# Fitting a minibinder to a CHY-type domain

How do you cover a patch of nonpolar side chains when there are charges all around it? Leucine, methionine and phenylalanine favor burial, but a glutamate next door gives up its water only at a price. That is the problem posed by our target, a CHY-type domain-containing protein from Gulosibacter sp. 10.

Here is the target: MGAMNERARRPPRVLGPTIDDETRCVHYHGPTDVIAIKFKCCDEYYPCHRCHEEAAGHPARQWPEREALEPAVLCGRCRRELPVLEYMAVSACPGCGARFNERCSLHYPLYFAFGPETIGGEGSGKINE

And here is the starting minibinder: SLKMRIKFLKYIMRRLFKREYKEIQKLKKSNPKEYKKKLKELKRIERLFKKKIKRLEKELKNQ

Modelled complex:
Amino acid sequence: MGAMNERARRPPRVLGPTIDDETRCVHYHGPTDVIAIKFKCCDEYYPCHRCHEEAAGHPARQWPEREALEPAVLCGRCRRELPVLEYMAVSACPGCGARFNERCSLHYPLYFAFGPETIGGEGSGKINE
Amino acid sequence: SLKMRIKFLKYIMRRLFKREYKEIQKLKKSNPKEYKKKLKELKRIERLFKKKIKRLEKELKNQ
Repeated sequence: MGAMNERARRPPRVLGPTIDDETRCVHYHGPTDVIAIKFKCCDEYYPCHRCHEEAAGHPARQWPEREALEPAVLCGRCRRELPVLEYMAVSACPGCGARFNERCSLHYPLYFAFGPETIGGEGSGKINE
Repeated sequence: SLKMRIKFLKYIMRRLFKREYKEIQKLKKSNPKEYKKKLKELKRIERLFKKKIKRLEKELKNQ
């Protein structure tokens, strides 16, 4: 189904304890906390890892490196989906300009199996793992 | 830290973009429409990575 007079498709739902219409949640609700993450294990969006941990009823699975172009980040303001790789490269939503929380890079290991040395205290995410 | 974020982004650029370009090339004959779409997207994202790395390196210098 292509683009039509209506929006081309429904925005994805966001699960977990959100507190507003821009996907802020009980755990993270500052001005730039406007994203949700699609979890590999269930293909559902949650505002953060804690939301998934508390509401999903199953463990989270990380996205593998080979899936870095999969649309797995949602802008809570305009509901545009972004590839993980694009999300890492921007500081604001390319669709609407909403500023993203740049400190979210500290949480990448909770969602994505890319291995900078800082994750988990071991640099085990190197090439050839 | 800012230094670690820069190191991470450079690692992603060096490793993942090469792999993604190789994978996209496999589509060139079998699905040219998808090839062109994915190539355009990957080039756009690569430019964004280069821009972000430059910005963060400037911020690190001004730390």

The binder has 63 residues and meets the site with two helices. Every residue we discuss with a higher number belongs to the target, including the nonpolar L69, L85, M88 and F114 and the acidic E65, E86 and E102. Each mutant is made from the current lead, the best design so far, and compared with it. All the structures and binding outcomes here are computed predictions, not measurements.

## The acidic rim

We begin on the first helix with L16T. The binder's leucine rests against target E65 and F114. The edit is predicted to stabilize the complex, and this mutant becomes the current lead. Threonine gives up F114 but hydrogen-bonds to E65 through both side chain and backbone. A polar partner probably suits that glutamate better than hydrocarbon alone.

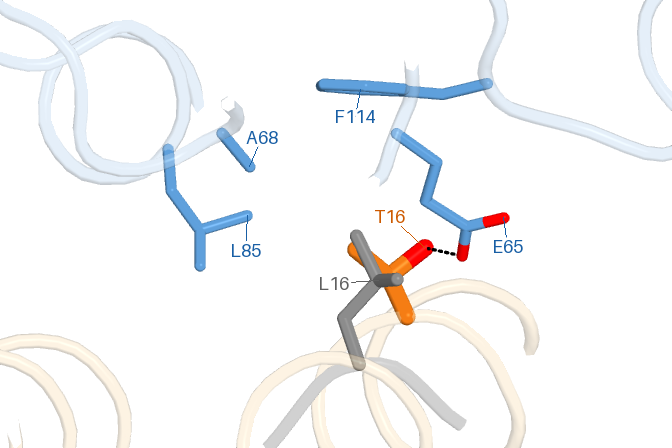
L16T beside target E65, A68, L85 and F114, with the old side chain gray, the new one orange and target residues blue. Only one of the repeated predictions is pictured each time, with dashes for its possible hydrogen bonds; the text counts only contacts that most of the models share.

Now take R5H with R44H. These arginines form salt bridges to target E102 and E86, respectively. The pair is predicted to be tolerated, with no gain, so the lead stays. H5 lies against S105, and H44 has no steady partner. Either both bridges matter little, or a bridge that appears between binder R55 and E102 compensates.

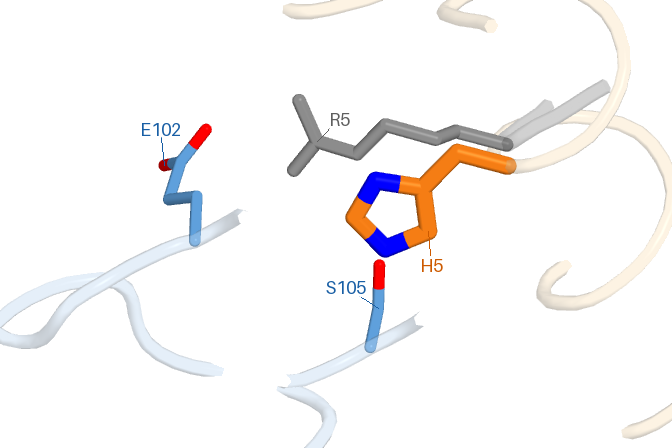
R5H with target E102 and S105.

## Around L69, L85 and A89

The next mutant combines E20F and I45Q. Binder E20 touches R66 and A68 and hydrogen-bonds to the A68 backbone, while I45, on the second helix, covers P83, L85 and E86. Together the edits are predicted to destabilize the complex. F20 spreads across R66, A68 and L69, and Q45 bonds to the E86 backbone but leaves P83 and L85. Lost nonpolar packing may be the cost, though we cannot separate the edits.

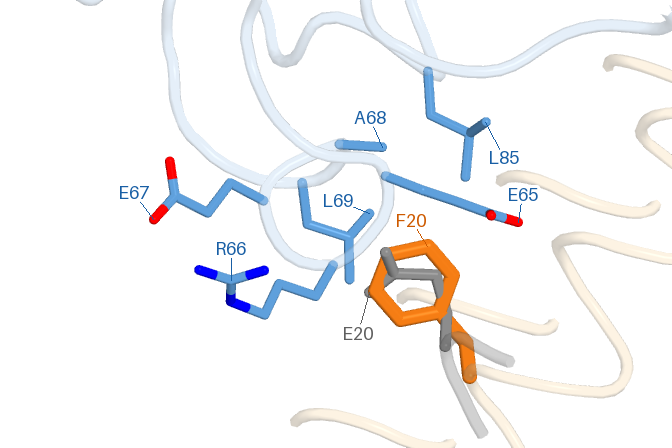
E20F with target residues E65 through L69, and L85.

What about L48R with K52R? L48 only grazes E86, A89 and V90, whereas K52 lies against A89 and hydrogen-bonds to the M88 backbone. This combination is predicted to be damaging. Yet both arginines find salt bridges, R48 to E86 and R52 to E102, and R52 bonds to the V90 backbone. Perhaps these do not repay the loss of the lysine's contacts and of backbone hydrogen bonds involving binder T16 and E20.

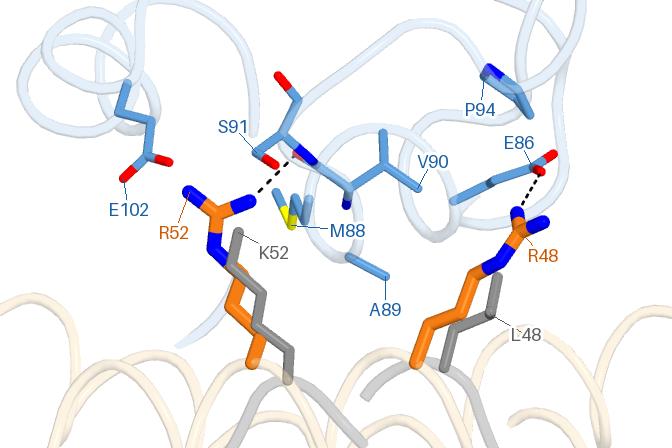
L48R and K52R among target residues including E86, M88, A89, V90 and E102.

R44G and K52W replace the arginine that pairs with E86 and that same lysine beside M88 and A89. The mutant is predicted to destabilize the complex severely. No reliable binding arrangement emerges, so we have no contacts to interpret. Glycine could weaken the helix, and tryptophan could be too bulky, but both ideas are conjecture.

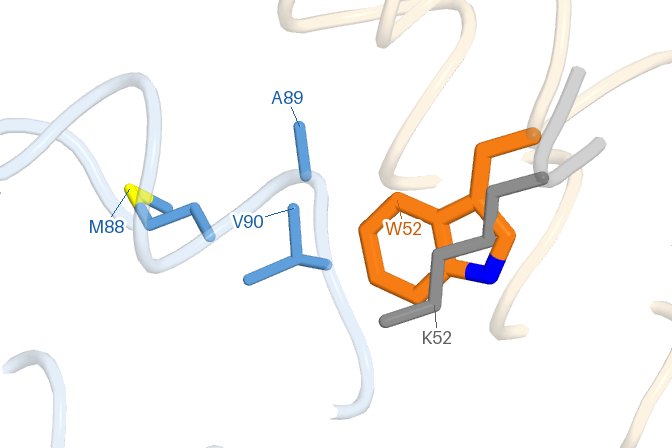
K52W with target M88, A89 and V90.

Next come E41A and I45T. Binder E41 just brushes L69 and P83, and I45 sits on P83, L85 and E86. The prediction is that these edits are damaging. A41 makes no lasting contact, and T45 keeps only L85. A smaller, more polar residue at 45 plausibly covers the patch less well, although the alanine may contribute.

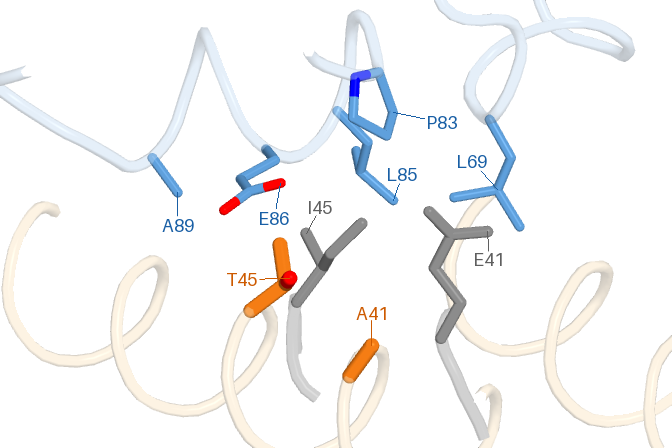
E41A and I45T with target L69, P83, L85, E86 and A89.

Consider F17V with E41M. The phenylalanine contacts target L85, and the glutamate, again, scarcely reaches L69 and P83. This pair is predicted to be advantageous, and both edits join L16T in the current lead. M41 settles against L69, while V17 nearly loses L85 and binder T16 picks it up. K52 also gains a bond to the V90 backbone, and R55 a bridge to E102. A long nonpolar side chain may suit L69 better than a carboxylate, but neither edit can claim the credit alone.

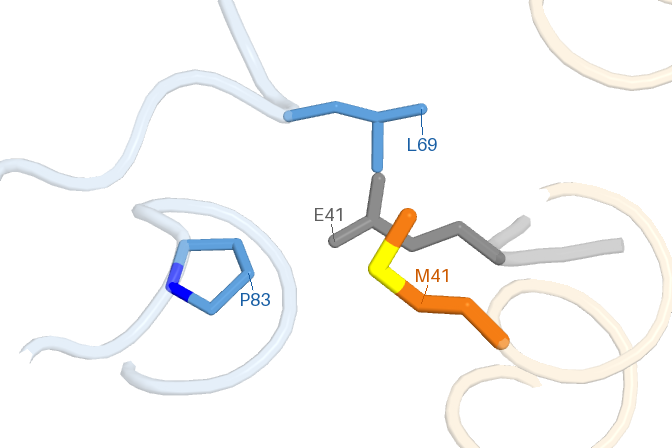
E41M beside target L69 and P83.

Now a single edit, I45V, shortens the side chain touching L85 and E86 by one carbon. It is predicted to destabilize the complex. Valine keeps E86 but no longer packs against L85, and binder K52 slips off A89. Here we can assign the effect to position 45, and the likely reason is insufficient reach.

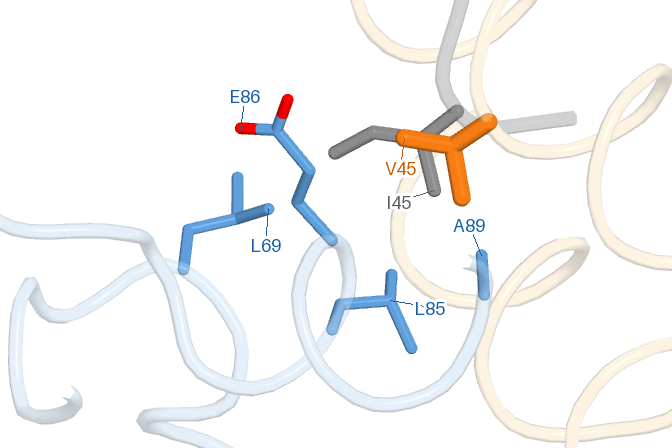
I45V with target L69, L85, E86 and A89.

Y11S with I45F changes that same isoleucine, along with a tyrosine resting on target G115. The result is predicted to be severely damaging. S11 has no stable contact, F45 touches L69 and L85, and the whole binder shifts, parting F8 from Y108 and T16 from E65. The new ring may force that movement, or losing the tyrosine may permit it.

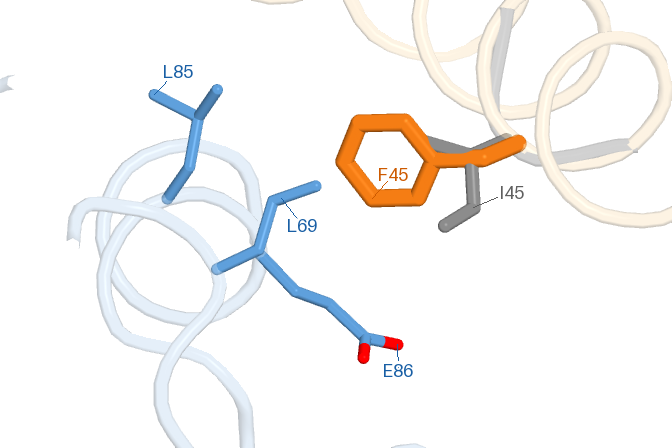
I45F with target L69, L85 and E86, the old binder laid onto the new pose.

Farther along the second helix, we have F49V and R55Y. F49 spans target L85, M88 and A89, and R55 pairs with E102. These edits are predicted to destabilize the complex. V49 only skims A89, Y55 finds no steady partner, and neighboring K52 loses its hydrogen bonds to the target backbone. Valine seems too small for this surface, though the tyrosine's share is unresolved.

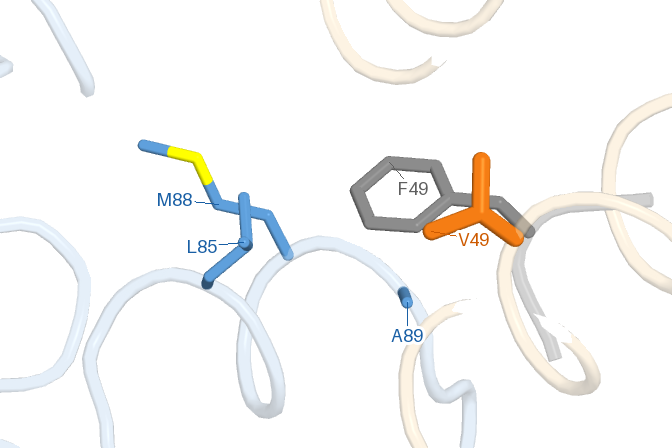
F49V facing target L85, M88 and A89.

## E86 and the loop from E65 to L69

R44T changes only the arginine that bridges to target E86. The edit is predicted to be tolerated, leaving the current lead in place. Threonine makes no persistent contact, so the bridge appears dispensable, perhaps because water serves those charges about as well. Its loss alone is therefore unlikely to explain the R44G and K52W mutant.

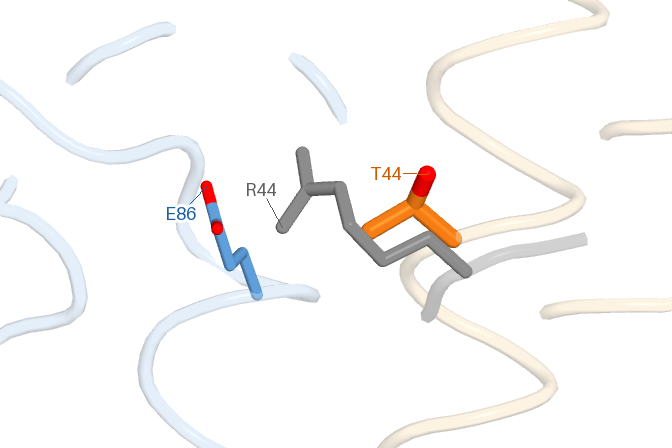
R44T opposite target E86.

In the mutant carrying K3R and E20Y, the original lysine has no regular target contact, and the glutamate now leans on L69. Predicted stability is essentially unchanged, and neither edit is kept. R3 remains unengaged, while Y20 packs against R66, A68 and L69 and hydrogen-bonds to the backbones of E65, R66 and A68. The contacts do not explain why so much added interaction brings no gain.

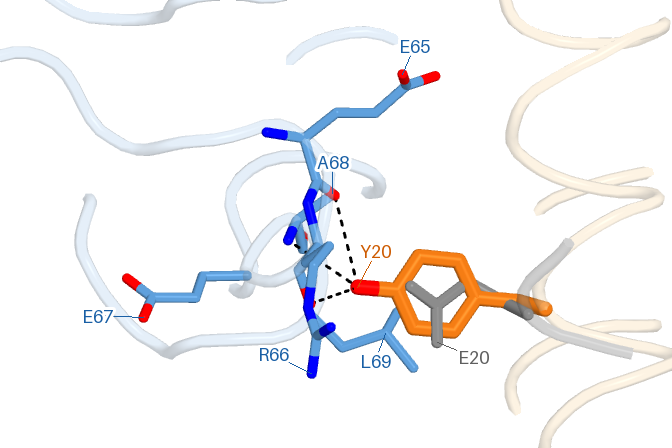
E20Y alongside target residues E65 through L69.

## The M88 patch and E102

F49E puts a carboxylate where the binder's ring covers L85, M88 and A89. It is predicted to be damaging. Glutamate retains only A89. We can infer a cost from uncovering two large nonpolar residues, and possibly another from placing a charge beside them.

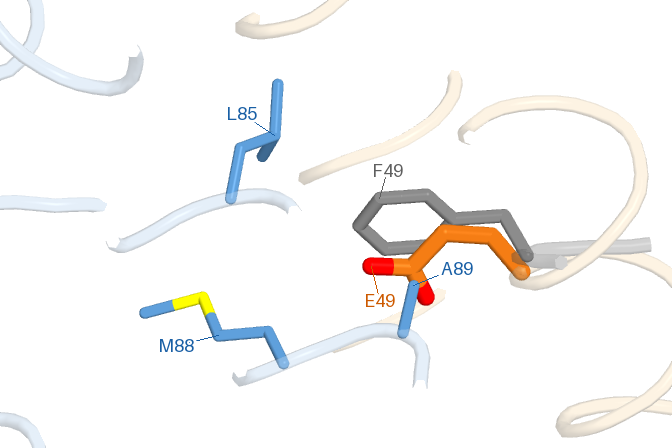
F49E with target L85, M88 and A89.

With R55K, we exchange the arginine paired with target E102 for another positive residue. The swap is predicted to be tolerated, and the lead is unchanged. Lysine holds no steady contact, which suggests that this bridge also contributes little, at least with binder R5 available to E102.

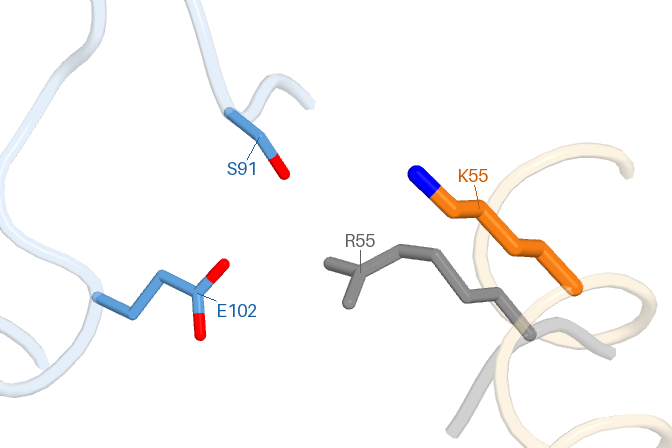
R55K near target S91 and E102.

Then we have R5K with F49M. R5 bridges to E102, and F49 lies across L85, M88 and A89. The mutant is predicted to be about as stable in complex as the current lead, which stays. K5 hardly reaches E102 or S105, and R55 loses its bridge too, but M49 preserves all three of the ring's partners. Position 49 apparently needs nonpolar bulk more than aromaticity.

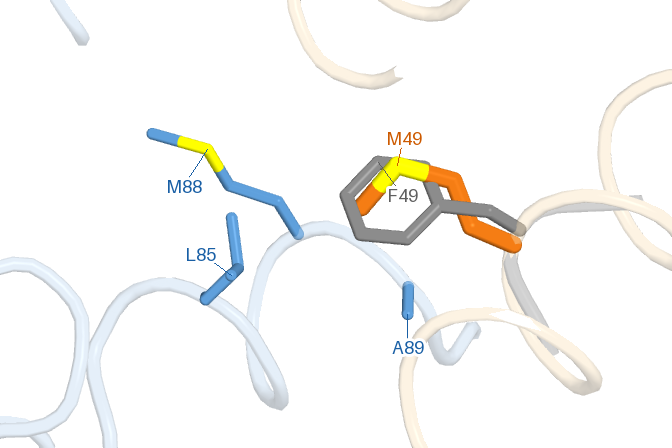
F49M against target L85, M88 and A89.

## The flanks at L69 and V90

E20Q and L48N introduce an amide on each helix. Binder E20 touches L69, and L48 now rests on A89 and V90. The pair is predicted to stabilize the complex and is carried forward. Q20 contacts A68 and L69 and hydrogen-bonds to the E65 backbone, while N48 keeps both of the leucine's partners. Glutamine can donate a hydrogen bond where glutamate cannot, which may help. But tyrosine also bonds to this loop without a gain, and N48 is never tested alone, so the cause remains open.

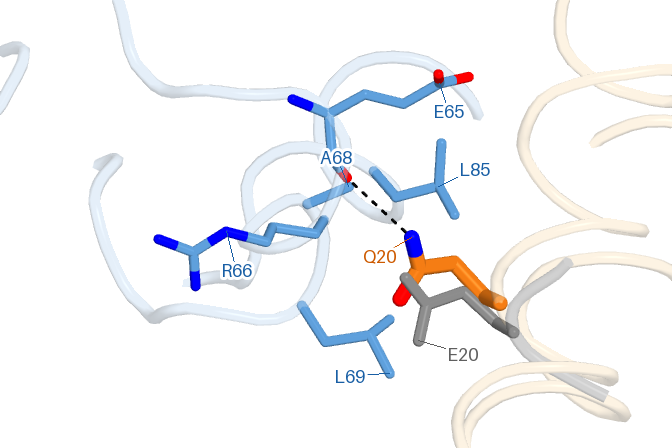
E20Q with target E65, R66, A68, L69 and L85.

## The whole interface

That mutant is the best design overall. It carries L16T, F17V, E20Q, E41M and L48N, and is predicted to form a far more stable complex than the starting binder.

Here is its sequence: SLKMRIKFLKYIMRRTVKRQYKEIQKLKKSNPKEYKKKLKMLKRIERNFKKKIKRLEKELKNQ

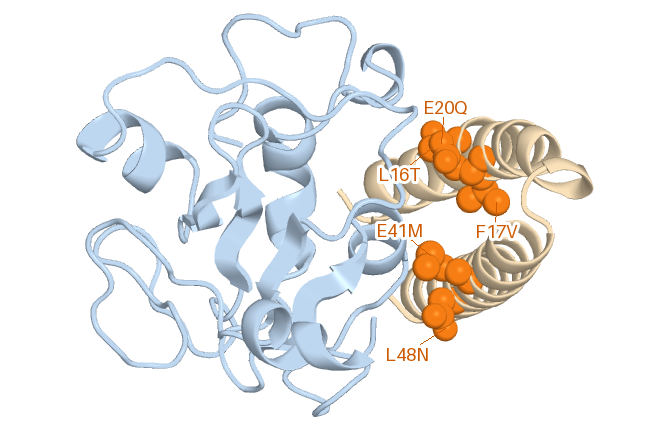
The whole final complex, with the target pale blue, the binder pale orange and side chains that differ from the start as orange spheres.

So what does this target want? At the center, the predictions favor well-fitted nonpolar side chains: isoleucine at binder position 45 against L85 and E86, and phenylalanine or methionine at 49 across L85, M88 and A89. Toward the E65 loop they favor a small hydrogen-bonding residue, threonine, at 16. They also favor methionine at 41 with valine at 17, and glutamine at 20 with asparagine at 48, though only as tested pairs. Lysine at 52, which bonds to the target backbone, seems worth keeping, although it is never replaced alone.

The predictions argue against shortening the side chain at 45 or putting an acid at 49. On paired evidence, they also discourage a polar or aromatic residue at 45, a small one at 49 and a bulkier one at 52. Salt bridges to E86 and E102 can be lost at little predicted cost, so fit the nonpolar center first, and then give the E65 loop neutral hydrogen-bonding partners.